Designing a minibinder for a DUF4326 domain-containing protein

The target is a DUF4326 domain-containing protein. Its binding site combines a helical surface with neighboring loops, and offers aromatic, aliphatic and charged side chains to an 80-residue helical minibinder.

Target sequence: MPERIQRKRTAGWRMPEGAIYVGRPSRWGNPIRITPERGRFCTMYRVHGSPLDLTGGPSYCDMATARHFAAWLFECDLLNGRYPNYPSLDQIRRELAGHDLACWCPPRRVSPNGSLCEINCHADVLLEIANSQDEQGSVTP

Starting binder: GLEEELKGLSLEEKVKILAKRFAETKSEKIKDEIVMIFVKYLVEGDFDEVMRLMRRNKVEDELRKRIAKGYGEWSRINNQ

Computed backbone of the complex, before any changes:
Amino acid sequence: MPERIQRKRTAGWRMPEGAIYVGRPSRWGNPIRITPERGRFCTMYRVHGSPLDLTGGPSYCDMATARHFAAWLFECDLLNGRYPNYPSLDQIRRELAGHDLACWCPPRRVSPNGSLCEINCHADVLLEIANSQDEQGSVTP
Amino acid sequence: GLEEELKGLSLEEKVKILAKRFAETKSEKIKDEIVMIFVKYLVEGDFDEVMRLMRRNKVEDELRKRIAKGYGEWSRINNQ
Repeated sequence: MPERIQRKRTAGWRMPEGAIYVGRPSRWGNPIRITPERGRFCTMYRVHGSPLDLTGGPSYCDMATARHFAAWLFECDLLNGRYPNYPSLDQIRRELAGHDLACWCPPRRVSPNGSLCEINCHADVLLEIANSQDEQGSVTP
Repeated sequence: GLEEELKGLSLEEKVKILAKRFAETKSEKIKDEIVMIFVKYLVEGDFDEVMRLMRRNKVEDELRKRIAKGYGEWSRINNQ
């Protein structure tokens, strides 16, 4: 089963064979950016770059929350065709299916109810799209 | 109110009903109320589970974006 893995900065860490890095600046990077900004009492994390963000996007009080919403908004924009310069859904399925996908984000965690937390970053969205395709209806190229 | 109509239902049932009401109503006031209820669920409940349910029940694009905005506004007010 393909997995989302965390790329590490530690000496000796290597990208596993067959894994694909999907963070920036690769073509698979999340078009939605998280940018720190000064809040009155703490750092806020602004989630911006959605094509519909006319006013700069929302801010959140911690990075984990910002990652969740960035991934959630990425999924929404991607599935609604809002990224004309991003690889197509067909390209995602064709090129990423069966590969572990690497990014810097923390691993997915098990929620309190025992289920795997499904979406922690945009790479989790890519992993799901790439590997959940129904192949029964496809005609070979 | 609207929240009282949902008393006793499971979280998933609440998500489904609220999403349907959002899609059906023409009232911005009711849409705003629904967004606020979702933000409350995220703030006061199991954030990850609420996010999962909204994603699995394919809540519509407009609602999803307004919830993201509303939670961000809550974050600014309550943490800054």

The structures and binding effects here are all computed, not measured. Each trial mutates the running best, initially the starting binder. Mutated residues belong to the binder, and the residues they touch belong to the target.

The first trial is p.Arg55Met. The helical arginine lies against target Ile119 and forms salt bridges with Glu75, Glu118 and Glu128. Predicted affinity is severely compromised, and the mutation is dropped. The variant cannot be placed reliably, probably because neutral methionine leaves the acidic cluster without its countercharge.

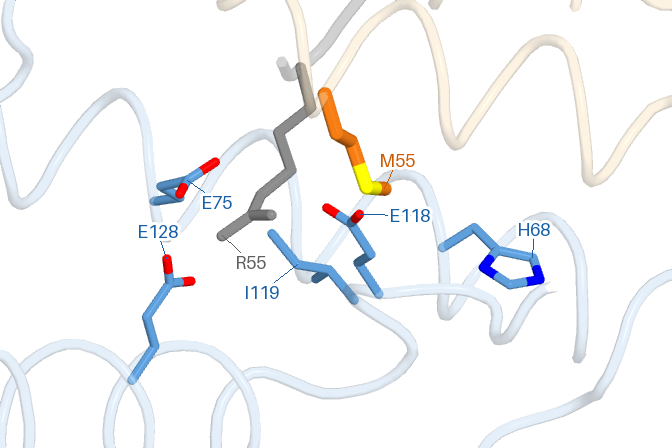
The site of p.Arg55Met with target Glu75, Glu118 and Glu128; in close-ups, old side chains are gray, new ones orange and target residues blue. Throughout, dashed lines are the polar contacts of just the one model drawn; the text goes by what most predictions agree on, which may be fewer bonds.

Next, p.Leu42Met replaces a helical leucine that only grazes target Phe69. When it is introduced, predicted binding improves, giving a new running best. Methionine settles against Phe69, and its longer, flexible chain may simply reach the ring better. Elsewhere, binder Asp46 gains a hydrogen bond to target Asn113.

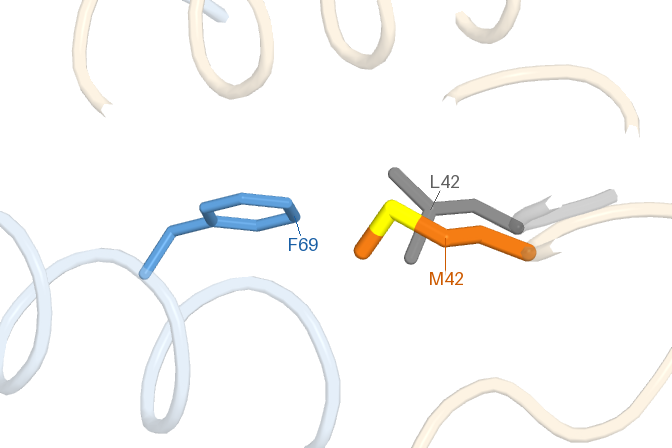
Close-up of p.Leu42Met beside target Phe69.

The following trial pairs p.Arg55Ala with p.Gly72Gln. The arginine touches target Trp72 and Ile119 as well as the glutamates, while the helical glycine skims Pro58, Ser59 and Tyr60. Carrying both, the binder is predicted to be badly impaired, and neither stays. No dependable arrangement emerges. Lost charge pairing is again a likely cause, though glutamine could also crowd the target's loop.

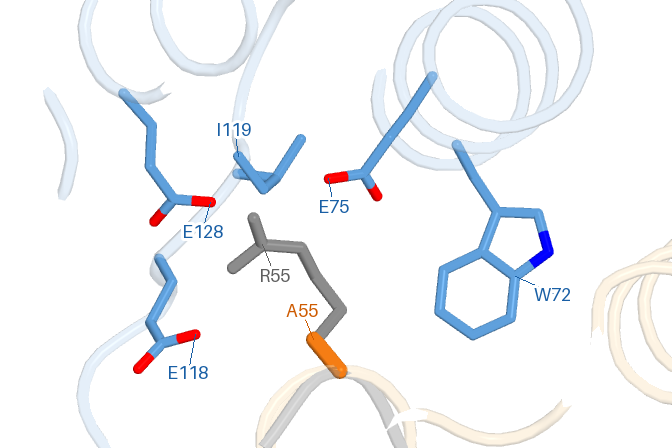
The p.Arg55Ala variant laid onto the earlier pose, with target Trp72, Glu75, Glu118 and Glu128.

Now p.Arg64Leu comes with p.Asn79Val. The helical arginine rests on target Trp72 and Cys76 and pairs with Glu75, and the loop asparagine touches Cys42 and Cys61. Computed affinity falls sharply, so the pair is rejected. The model finds no trustworthy pose. Both mutations trade polar groups for branched hydrocarbons, but their effects cannot be separated.

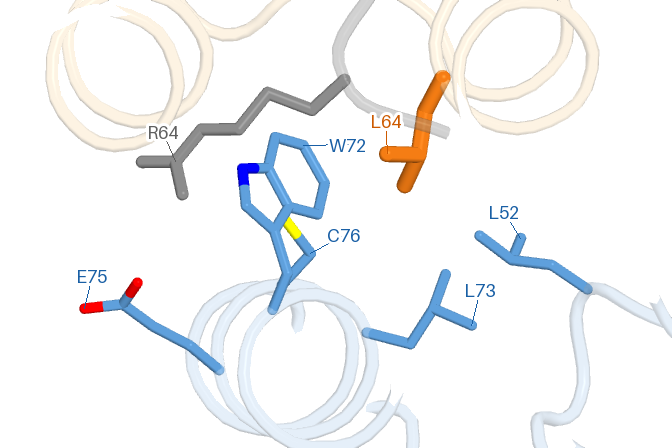
Close-up of p.Arg64Leu near target Trp72, Glu75 and Cys76.

With p.Lys65Phe, the residue replaced is a helical lysine that touches target Leu52, hydrogen bonds to Ser50 and pairs with Asp77, close to positively charged Arg82. Once it is introduced, modelled binding improves, and the mutation is kept. Phenylalanine retains the Leu52 contact, and binder Asp48 gains a salt bridge to target Arg109. A neutral side chain plausibly suits the leucine while removing repulsion from Arg82.

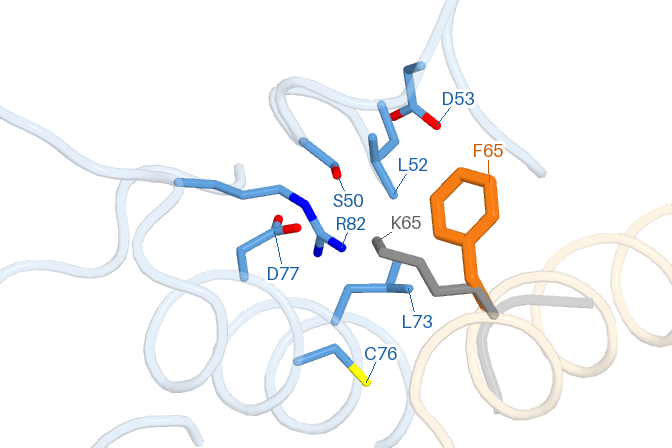
Close-up of p.Lys65Phe among target Ser50, Leu52, Asp77 and Arg82.

Then come p.Met42Pro and p.Met51Val. Both methionines sit in helices, the first against target Phe69 and the second against His68 and Trp72. With these, the binder is expected to bind far more weakly, and both are discarded. Valine keeps its partners, but proline has no lasting contact. Proline may also distort the helix, although the shorter valine could share the blame.

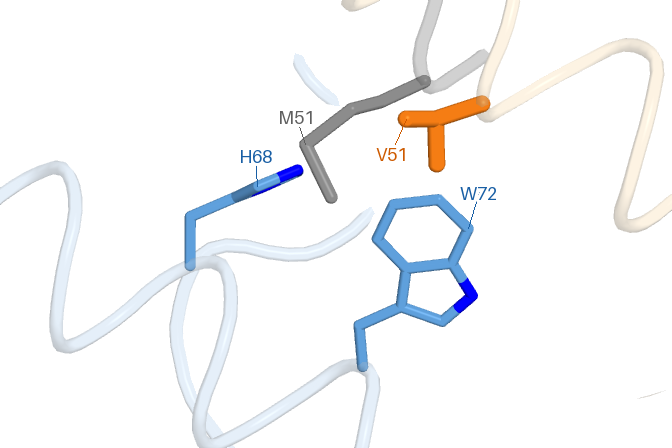
Close-up of p.Met51Val beside target His68 and Trp72.

The next trial combines p.Arg64Ala and p.Phe65Met. The arginine contacts target Trp72, Glu75 and Cys76, and the phenylalanine leans on Leu52. Predicted affinity improves, and both enter the running best. Alanine still touches Trp72, while methionine reaches Leu52, Asp53 and Leu73. Binder Val59 also meets target Trp72, so the pair may allow a snugger fit. Neither earns the credit alone, but the salt bridge from binder position 64 appears dispensable.

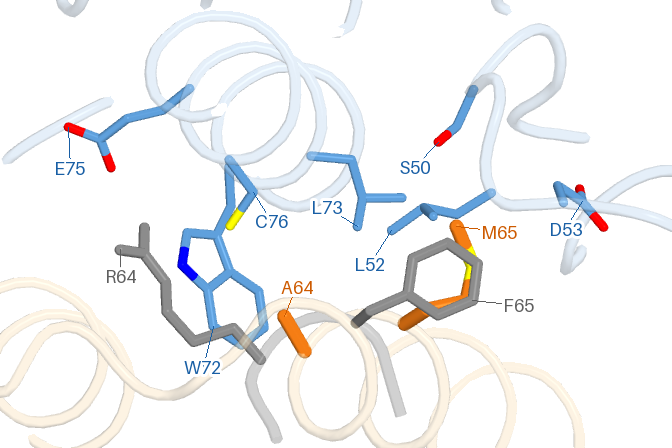
Close-up of p.Phe65Met and p.Arg64Ala with target Leu52, Asp53, Trp72 and Leu73.

In a binder loop, p.Lys58Arg changes a lysine with no persistent target contact. When it is added, predicted binding is essentially unchanged, and lysine stays. Arginine reaches target Leu79, while binder Asp61 loses its packing against target Asn80. A charge-preserving swap at the margin seems to matter little.

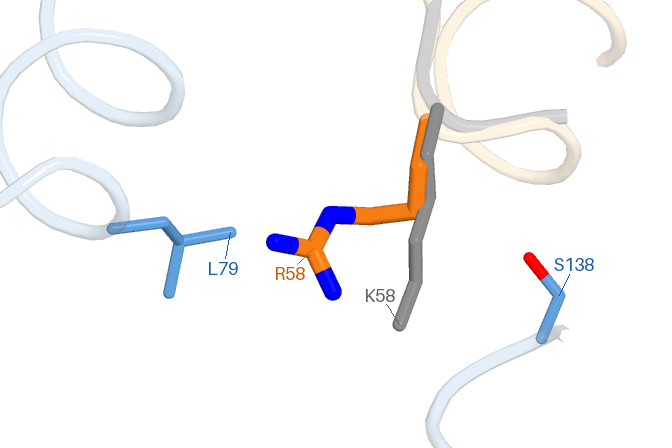
Close-up of p.Lys58Arg with target Leu79 and Ser138.

The mutation p.Arg55Met now returns in the updated binder, where arginine still touches target Trp72 and Ile119 and pairs with the glutamates. Carrying it, the binder is greatly impaired in predicted binding, so arginine remains. Methionine lies against Glu75 and Cys76, and binder Arg56 loses its own salt bridge to target Glu118. Packing apparently cannot substitute for charge here.

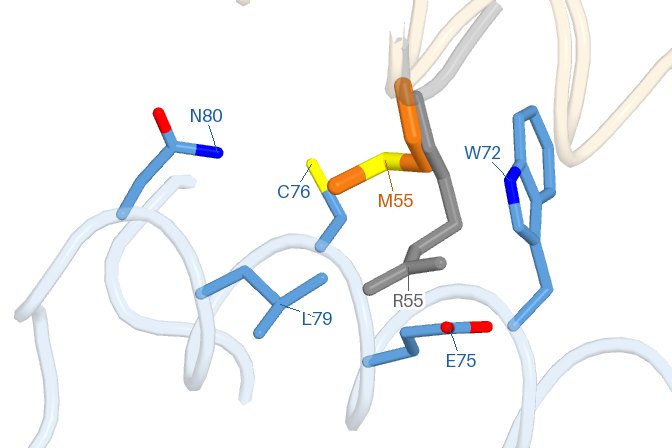
The site of p.Arg55Met, with the old binder laid onto the new pose, near target Trp72, Glu75 and Cys76.

Next are p.Met65Ile and p.Tyr71Trp, in the same helix. The methionine touches target Leu52, Asp53 and Leu73, and the tyrosine sits against Tyr60, Thr65 and Phe69. Modelled affinity drops steeply, and neither is retained. The binder's placement becomes uncertain. Either the branching of isoleucine or the bulk of tryptophan might spoil the fit.

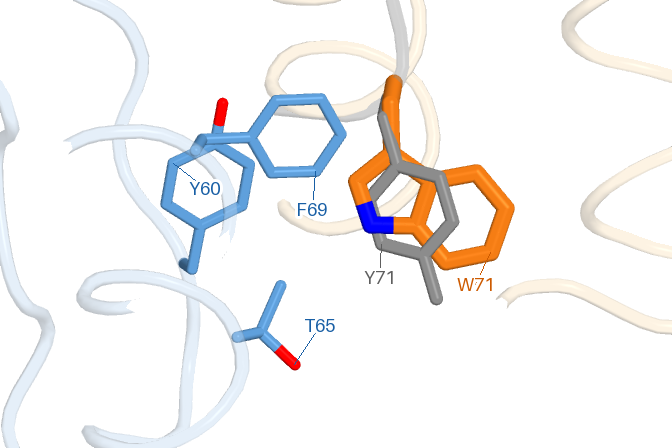
Close-up of p.Tyr71Trp with target Tyr60, Thr65 and Phe69.

Farther along that helix, p.Ser75Val replaces a serine that touches target Tyr60 and hydrogen bonds to the Cys61 backbone. With valine introduced, computed binding stays about level, and the running best stands. Valine rests against both residues, perhaps making up in packing for the lost hydrogen bond.

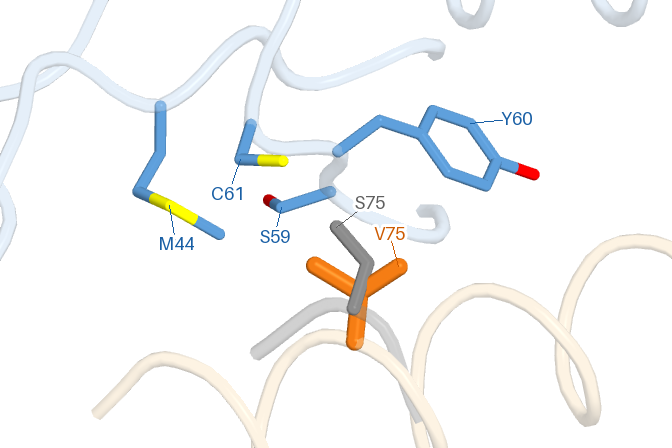
Close-up of p.Ser75Val beside target Tyr60 and Cys61.

The pair p.Asp48Asn and p.Asp61Ser alters two helical aspartates. The first touches target Ser111 and Cys117, while the second contacts Leu52 and Asn80 and pairs with Arg82. Carrying both, the binder improves in predicted binding and becomes the running best. Asparagine hydrogen bonds to the side chain and backbone of Ser115 and nestles against Leu116 and Cys117. Serine hydrogen bonds to Asn80 and Arg82. Unlike aspartate, asparagine can donate a side-chain hydrogen bond, which may suit this loop, but either mutation could drive the gain.

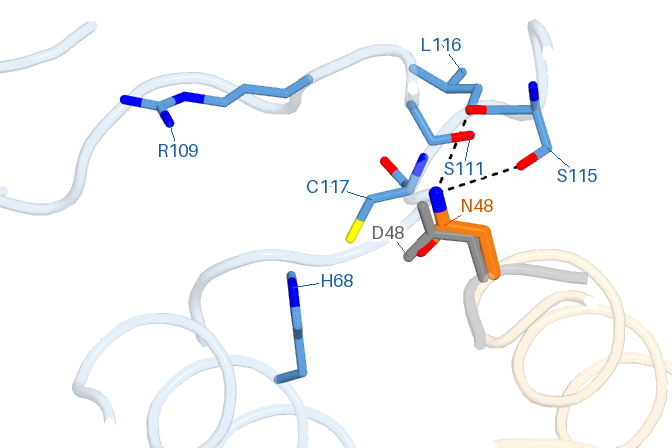
Close-up of p.Asp48Asn with target Ser111, Ser115, Leu116 and Cys117.

At the binder's C terminus, p.Gln80Ser shortens a glutamine resting on target Phe41. Predicted affinity is about the same, and glutamine stays. Serine merely brushes Arg40, suggesting that the Phe41 contact contributes little.

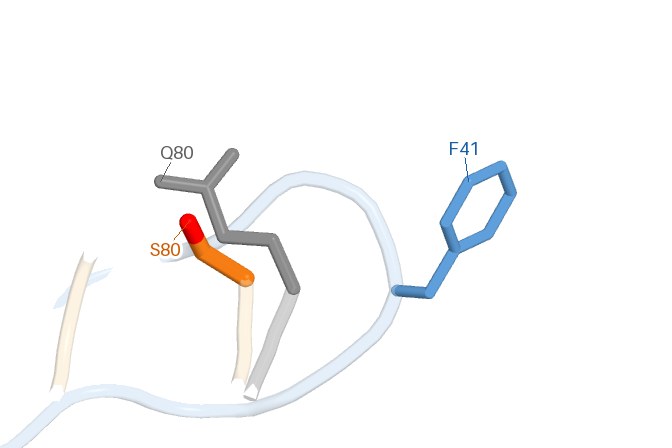
Close-up of p.Gln80Ser near target Phe41.

Back in the helix, p.Ala68Ser accompanies p.Lys69Pro. The alanine fits against target Phe69 and Leu73, with a backbone hydrogen bond to Tyr60. The lysine pairs with Asp53, hydrogen bonds to Thr55 and touches Pro58. When both are introduced, expected binding weakens drastically, and they are dropped. Serine keeps alanine's contacts and adds a hydrogen bond to Tyr60, whereas proline hardly reaches Pro58. Lost lysine contacts and a strained helix are plausible causes, though serine is not tested alone.

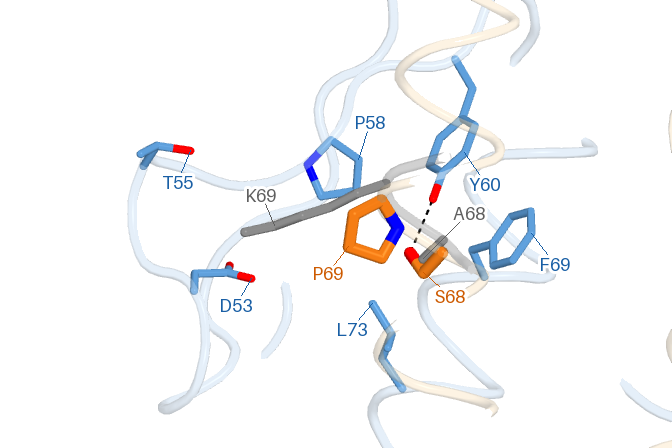
Close-up of p.Ala68Ser and p.Lys69Pro with target Asp53, Thr55, Tyr60 and Phe69.

Next, p.Met54Gly removes a helical side chain lying on target Trp72. Carrying it, the binder is roughly unchanged in modelled binding, and methionine is retained. Glycine scarcely touches the ring, but other binder residues around it may suffice.

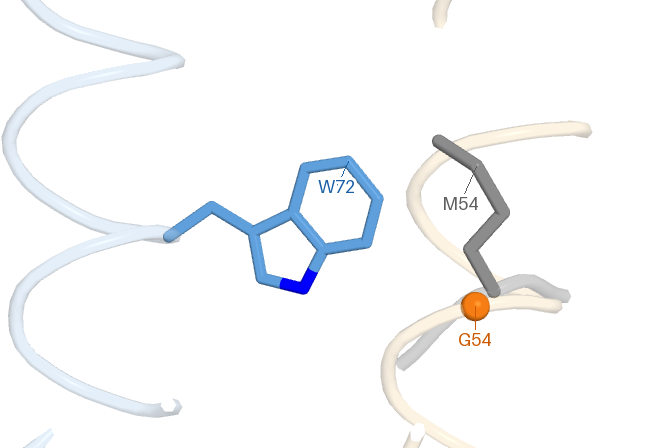
Close-up of p.Met54Gly beside target Trp72.

Another trial joins p.Arg52Ala and p.Gln80Phe. The helical arginine touches target Glu118 without a salt bridge, and the glutamine meets Phe41. Computed affinity is essentially unaltered, so neither is adopted. Each replacement keeps the same partner, suggesting that neither position is demanding.

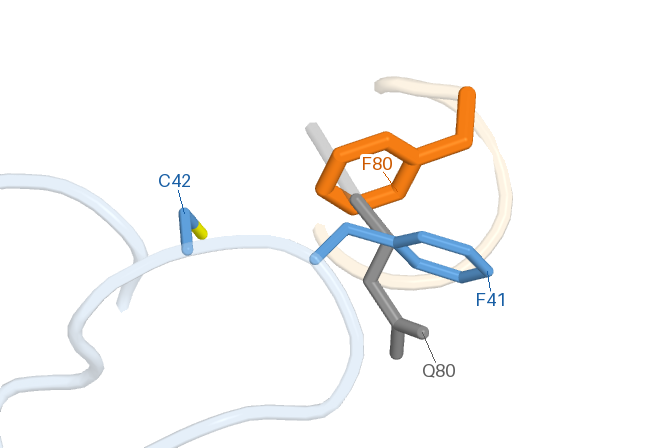
The site of p.Gln80Phe, with the old binder laid onto the new pose, near target Phe41 and Cys42.

The best design overall carries p.Leu42Met, p.Asp48Asn, p.Asp61Ser, p.Arg64Ala and p.Lys65Met. It is predicted to bind far better than the starting binder, with a confidently modelled interface.

Final binder: GLEEELKGLSLEEKVKILAKRFAETKSEKIKDEIVMIFVKYMVEGDFNEVMRLMRRNKVESELAMRIAKGYGEWSRINNQ

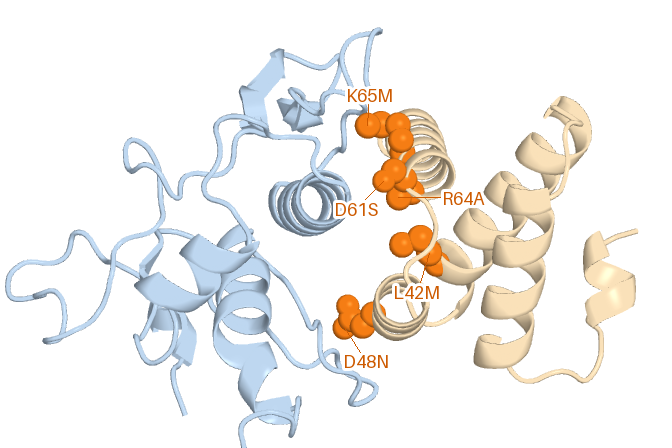
The final complex, with the target pale blue, the binder pale orange and side chains that differ from the start as orange spheres.

For this target, the predictions most clearly favor arginine at binder position 55, facing target Glu75, Glu118 and Glu128. They also favor nonpolar cover for target Phe69, Trp72 and Leu73, supplied by binder Met42, Phe47, Met51, Met65 and Tyr71, with small alanines at 64 and 68. Around that patch, the preferred design uses neutral hydrogen bonders at 48 and 61, facing target Ser115, Asn80 and Arg82, and keeps binder Lys69 beside target Asp53.

Binder positions 52, 54, 58, 75 and 80 appear tolerant of the substitutions tried. The predictions argue against removing the charge at 55, restoring lysine at 65 or putting proline into the contact helices, although the proline evidence comes only from paired mutations.